A tryptophan on one of the target's helices is the landmark of this site. With a neighboring phenylalanine and tyrosine, it forms an aromatic patch beside a β-strand whose backbone is available for pairing. The target is a short-chain dehydrogenase/reductase (SDR) from Klebsiella, possibly a single domain of it, and the binder is an 82-residue miniprotein. All structures and effects on binding here are computed, and nothing has been measured at the bench.

Target sequence: MADASDITSIAELIREVEVETGGVDVLHFNAAAMHDGNLDTQSVAGFIEDLSTNIGAVYAAIKAVTPRMAARGEGAILLTGGMFATQPHPEYLTLSIGKAGLLNLTHGLFPVLKAQNIHLSIVTVGAYVTPGSAEAREIADLFWQQYRQPSAQWTAEAFYPVPHHQ

Starting binder: RLRLFPIEEFGPPVWMIELPSRSNFGDQQLDAVLQTLREIIRERRAAAAERLADEIDDPEEREQAVLREATRGIVVVSPALN

Predicted complex (target, then binder):
Amino acid sequence: MADASDITSIAELIREVEVETGGVDVLHFNAAAMHDGNLDTQSVAGFIEDLSTNIGAVYAAIKAVTPRMAARGEGAILLTGGMFATQPHPEYLTLSIGKAGLLNLTHGLFPVLKAQNIHLSIVTVGAYVTPGSAEAREIADLFWQQYRQPSAQWTAEAFYPVPHHQ
Amino acid sequence: RLRLFPIEEFGPPVWMIELPSRSNFGDQQLDAVLQTLREIIRERRAAAAERLADEIDDPEEREQAVLREATRGIVVVSPALN
Repeated sequence: MADASDITSIAELIREVEVETGGVDVLHFNAAAMHDGNLDTQSVAGFIEDLSTNIGAVYAAIKAVTPRMAARGEGAILLTGGMFATQPHPEYLTLSIGKAGLLNLTHGLFPVLKAQNIHLSIVTVGAYVTPGSAEAREIADLFWQQYRQPSAQWTAEAFYPVPHHQ
Repeated sequence: RLRLFPIEEFGPPVWMIELPSRSNFGDQQLDAVLQTLREIIRERRAAAAERLADEIDDPEEREQAVLREATRGIVVVSPALN
């Protein structure tokens, strides 16, 4: 119940920002239910609630911002992904599924949004990151590089750590 | 119960929508998000300053318009700050 209400609230809050500013130009989604939970400890209700946060909220935010981005012919949507998308961890079930959902959503919507001059991209973070660290700065640089890509060179994904020589 | 508030470092119109915190790992990537925003805003300020140089004569009004344009329409969705 709170989860469905939270999804509705995201759209309403984005609409408030749009009234204030004339539109959202950059959406950075950096939220996830990041806790442990395995088959034995993760309740069904908690699982559903986590899916609302990890996937539903992202979809609601994207759906809310894209009409005005498309009308202006510009927009950037930056998602924080994670290695669990392709390397799931049984002790972090809903986080793993959420990251997979984000990755799938990104690939599914990337060409549709690119056709509307909107850059949807995800940075897949595959390392533990301490605030203020060199790693945090390097991840920020990857997001900034995605943001500044010329449209002819847009990519849907970037990876941290950056692959060297493959 | 979601909150909408300006990110203090940047002020309005850089907005945050705060989701309930359910993290065991803390906000590992929030610092990266803030640094990303700094780079975006820096680039936008340069572009806005170039574009507005001939449109607004008063230097103070021009600088404020540059800042508003540089920060306009940025929204971060992030876990609750504790």

At the start, the binder's third strand pairs with the target from Asp25 to Asn30. Its first helix runs along the target's Ala140, Phe143, Trp144 and Tyr147, while its N-terminal loop and early strands cover the target's Ile10, Leu13 and Val17. Each mutant is made from the incumbent, the best design so far, and compared with it.

With N24E, computed binding goes up. The binder's Asn24, in the first helix, has no steady partner, whereas Glu24 forms a backbone-to-backbone hydrogen bond with the target's Met34. That bond needs no particular side chain, so the gain may come from how the helix sits. It comes despite a nearby like charge, the target's Asp36, and lost contacts with the target's Ala140. This mutant becomes the incumbent.

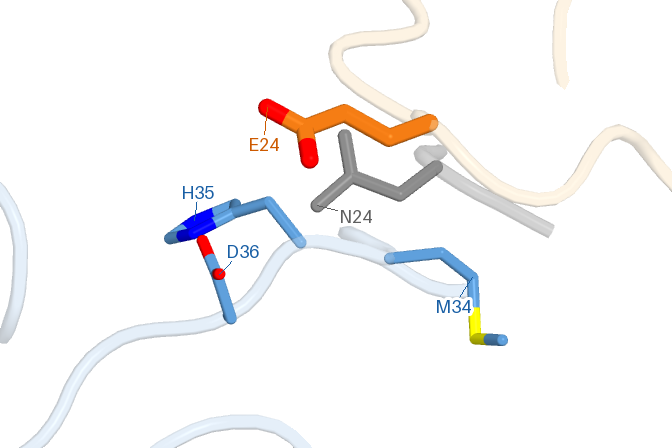
N24E near the target's Met34, His35 and Asp36, with the old side chain gray, the new one orange and target residues blue. The close-ups each come from a single predicted structure, whose polar contacts are dashed; the discussion ignores those that don't recur across predictions.

S78T scores below the incumbent and is dropped. Serine and threonine at this third-strand position both only graze the target's Asn30 and Ala31. Farther off, the binder's Leu2 slides from the target's Asp6, Ser9 and Ile10 toward Glu16 and Val17, a shift that may account for the loss.

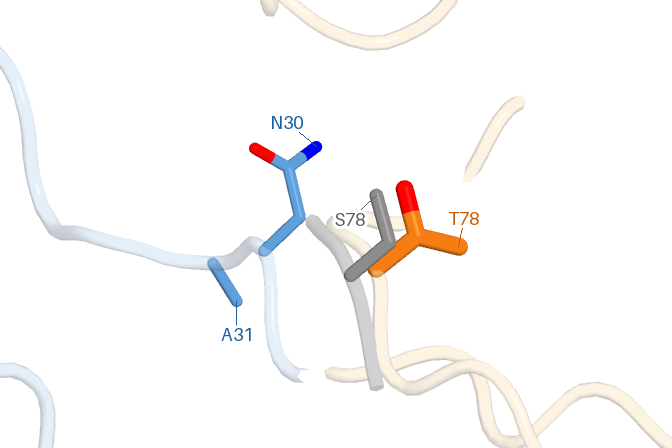
S78T beside the target's Asn30 and Ala31.

The calculation strongly disfavors I40T. In the first helix, the binder's Ile40 rests against the target's Trp144 and Tyr147, but threonine reaches only Tyr147. The binder's Leu2 and Leu4 also lose the target's Leu13. A smaller, more polar side chain probably covers the aromatic patch poorly, and Ile40 stays.

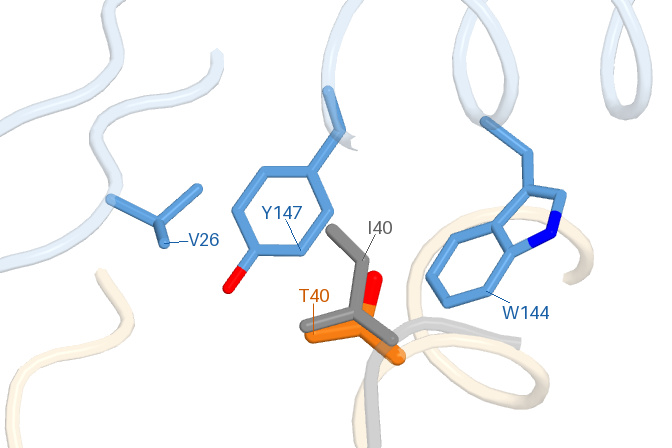
I40T with the target's Val26, Trp144 and Tyr147.

Computed binding goes down with V77S. The binder's Val77, on the pairing strand, touches the target's Phe29 and bonds backbone to backbone with His28 and Asn30. Serine keeps the Phe29 contact and the His28 pairing, but now hydrogen-bonds to the backbone of Asn30 and Ala31 through its side chain. Valine, which is retained, likely suits both the strand shape and the nonpolar neighbor better.

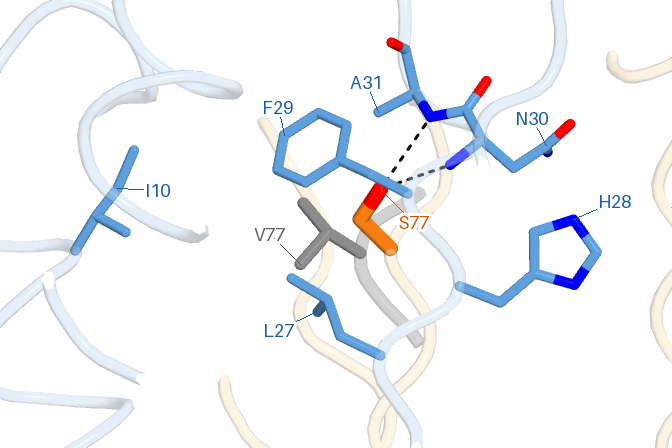
V77S beside the target's strand and loop from Leu27 to Ala31.

F25L/V76I is disfavored and set aside. The binder's Phe25, in the first helix, touches the target's Met34 and Tyr92, while leucine holds only Met34. On the third strand, position 76 just brushes the target's His28 with either side chain. Losing the aromatic contact is a plausible cause, but the two changes cannot be separated.

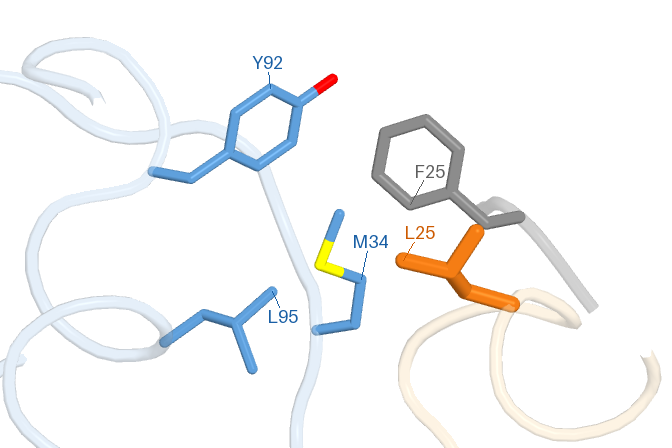
F25L with the target's Met34, Tyr92 and Leu95.

D27V scores above the incumbent and replaces it. Neither aspartate nor valine at this first-helix position has a steady target contact, so the effect appears indirect. The binder's Ser21 and Ser23 gain contacts with the target's Ala33 and Ala32, and its Arg22 takes over the backbone bond to Met34. The binder's Glu24 leaves the target's Asp36, and Phe25 loses the target's Tyr92. A better-seated loop and less charge repulsion may explain the gain.

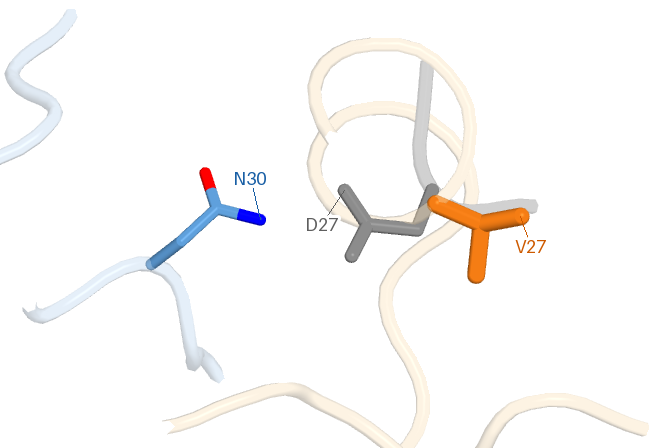
D27V near the target's Asn30.

V77I leaves computed binding about level. Isoleucine preserves the binder's backbone bonds to the target's His28, Asn30 and Ala31, keeps Phe29 and also reaches Leu27. Taken with the serine result, this suggests that a β-branched nonpolar residue suits the position and that extra bulk adds little. The incumbent keeps Val77.

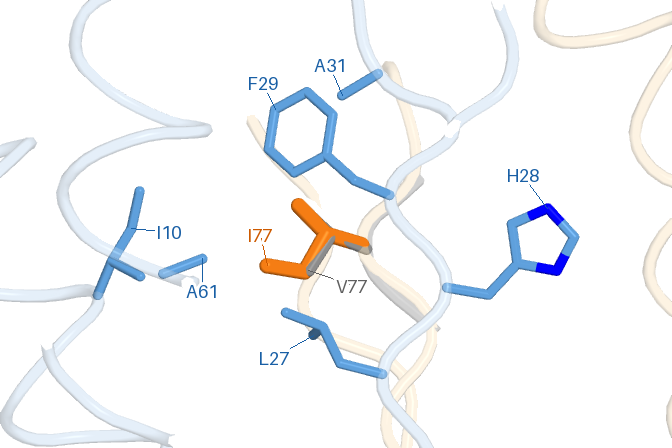
V77I among the target's Leu27, His28, Phe29 and Ala31.

The calculation favors L2I/R68F. In the N-terminal loop, the binder's Ile2 touches the same target residues as leucine: Asp6, Ser9, Ile10 and Leu13. Position 68, in the binder's second helix, has no steady target contact before or after. The contacts do not explain the gain, and neither change can claim it alone. Both enter the incumbent.

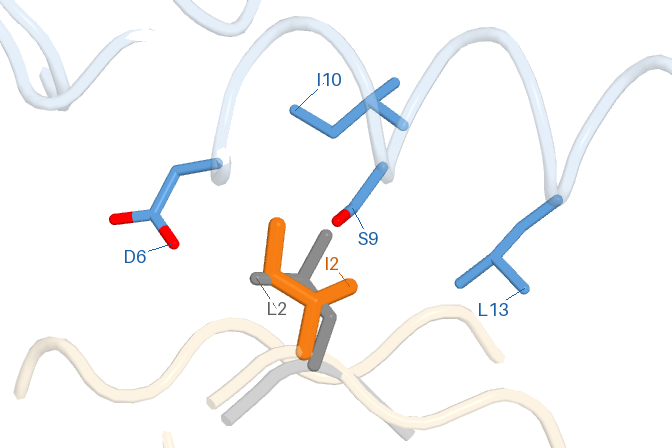
L2I against the target's Asp6, Ser9, Ile10 and Leu13.

V75Q scores far below the incumbent and is discarded. The binder's Val75 nestles against the target's Val17, Val24 and Leu27 while pairing with the backbone of Val26 and His28. With glutamine, the prediction yields no reliable placement, so its contacts are unknown. A longer, polar side chain presumably fits badly in this hydrophobic pocket.

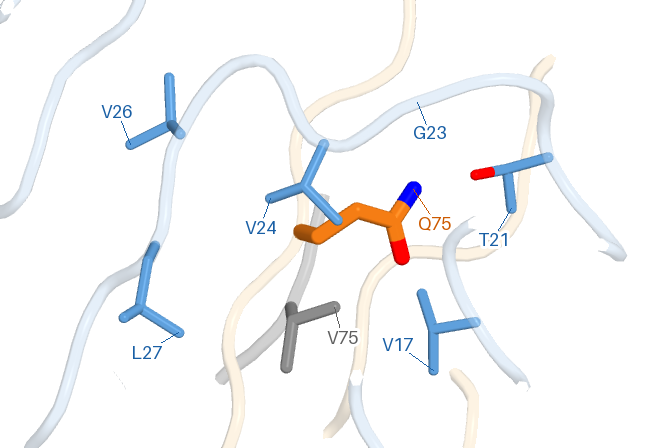
V75Q with the target's Val17, Val24, Val26 and Leu27.

For S21M, computed binding goes down. The binder's Ser21, in the loop before the first helix, hydrogen-bonds to the backbone of the target's Ala32 and touches Ala33. Methionine keeps Ala33 and reaches Thr53 but forfeits that bond, although the binder's Ser23 picks one up. The binder's Arg22 also loses its backbone bond to the target's Met34. A small polar residue seems to seat this loop better, so Ser21 remains.

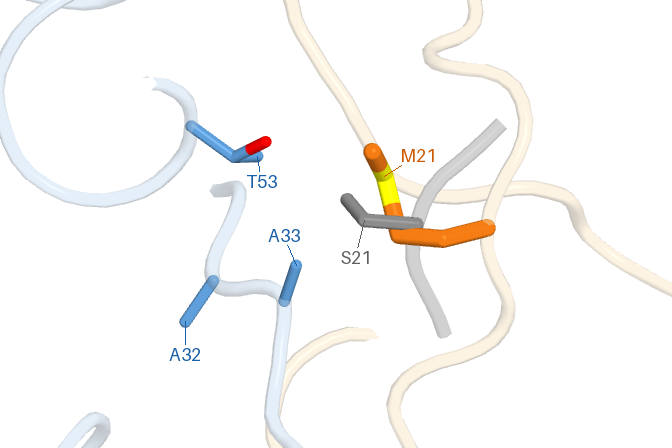
S21M near the target's Ala32, Ala33 and Thr53.

Q28R is neither favored nor disfavored. The binder's Gln28, in the first helix, leans on the target's Pro131. Arginine instead lies along Tyr128 and Val129, hydrogen-bonding to Tyr128, Thr130 and the Val129 backbone. These bonds may merely repay the cost of shedding water and fixing a flexible side chain. The change is not carried forward.

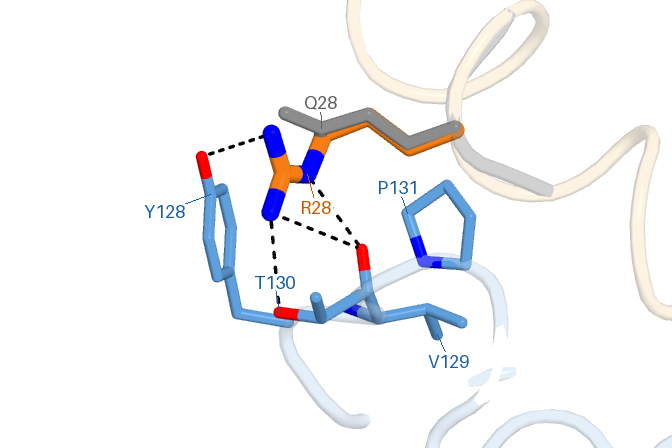
Q28R beside the target's Tyr128, Val129, Thr130 and Pro131.

I2W is disfavored by the calculation. Tryptophan in the binder's N-terminal loop keeps the target's Asp6 and Ile10, bonds to the Asp6 backbone and reaches Ala57, but gives up Ser9 and Leu13. The binder's Ser21 also loses the target's Ala32 and Ala33. The large ring may displace neighboring parts of the binder, and Ile2 is kept.

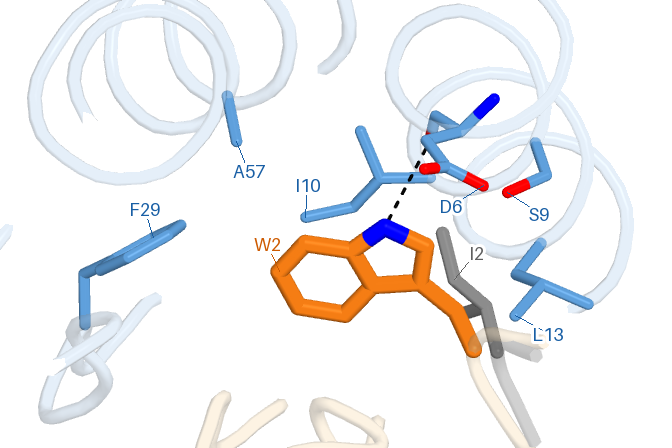
I2W among the target's Asp6, Ser9, Ile10, Leu13 and Ala57.

E39K scores about even with the incumbent. Like the binder's Glu39 in the first helix, lysine touches the target's Trp144, and it adds an Ala140 contact and a salt bridge to Asp141. Meanwhile the binder's Ala32 and Thr36 lose their hold on Ala140, which may cancel any benefit. Glu39 stays.

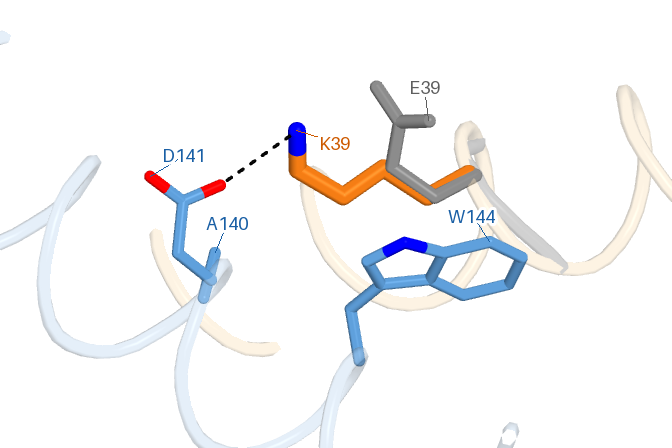
E39K with the target's Ala140, Asp141 and Trp144.

Computed binding goes down for R22H/G73S, and neither change is adopted. The binder's His22 keeps the backbone bond that arginine makes with the target's Met34. Just before the pairing strand, Ser73 preserves glycine's backbone bonds to the target's Asp25 and Val26, and adds contacts with Thr21, Gly23 and Val24. The binder's Thr36 loses its bond to the target's Ala140, but the contacts point clearly to neither change as the cause.

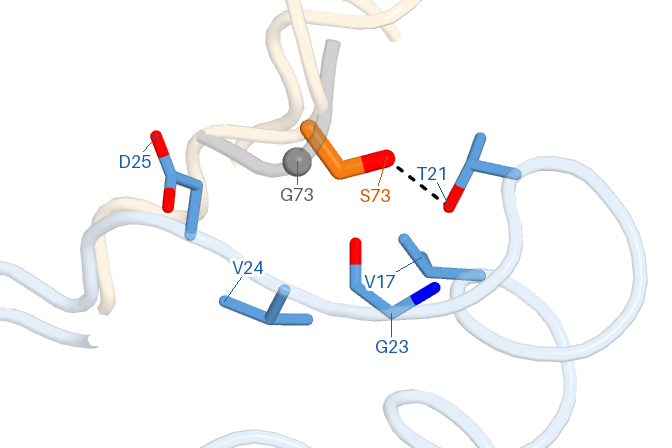
G73S near the target's Thr21, Gly23, Val24 and Asp25.

Q28R/T36A makes no clear difference to computed binding. The binder's Arg28 again trades the target's Pro131 for Tyr128 and the Val129 backbone. Further along the helix, Ala36 merely touches the target's Ala140, giving up threonine's hydrogen bond to that backbone and its Phe143 contact. Since Q28R alone is also level, those threonine contacts seem to contribute little. The incumbent stands.

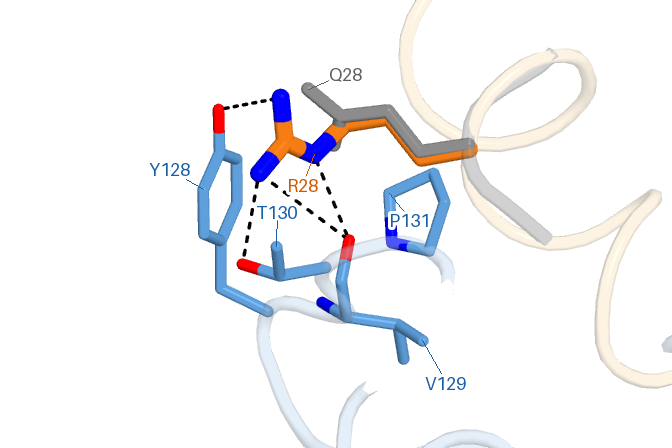
Q28R with the target's loop from Tyr128 to Pro131.

The best design overall carries L2I/N24E/D27V/R68F. It scores far above the start, and its interface is predicted with confidence.

Final binder: RIRLFPIEEFGPPVWMIELPSRSEFGVQQLDAVLQTLREIIRERRAAAAERLADEIDDPEEREQAVLFEATRGIVVVSPALN

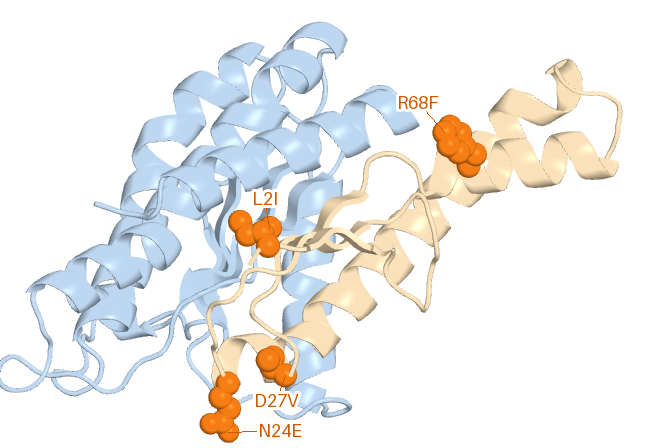
The final complex, with the target pale blue, the binder pale orange and side chains that differ from the start as orange spheres.

For this target, the predictions favor a binder strand paired with the target's backbone from Asp25 to Ala31, carrying nonpolar, β-branched side chains: valine at binder position 75, and valine or isoleucine at 77. They also favor isoleucine at 40 against the target's Trp144 and Tyr147, an aliphatic residue at 2 beside the target's Ile10 and Leu13, and a small hydrogen-bonding residue at 21. Glu24 and Val27 are favored too, probably through the way they seat the binder near the target's Met34.

The changes to avoid, by these predictions, are polar replacements at binder positions 40, 75 and 77, bulky ones at 2 and 21, and threonine at 78. Added hydrogen bonds at 28 or a salt bridge at 39 bring no computed gain, so covering the target's nonpolar patches and preserving the strand pairing appear to matter more.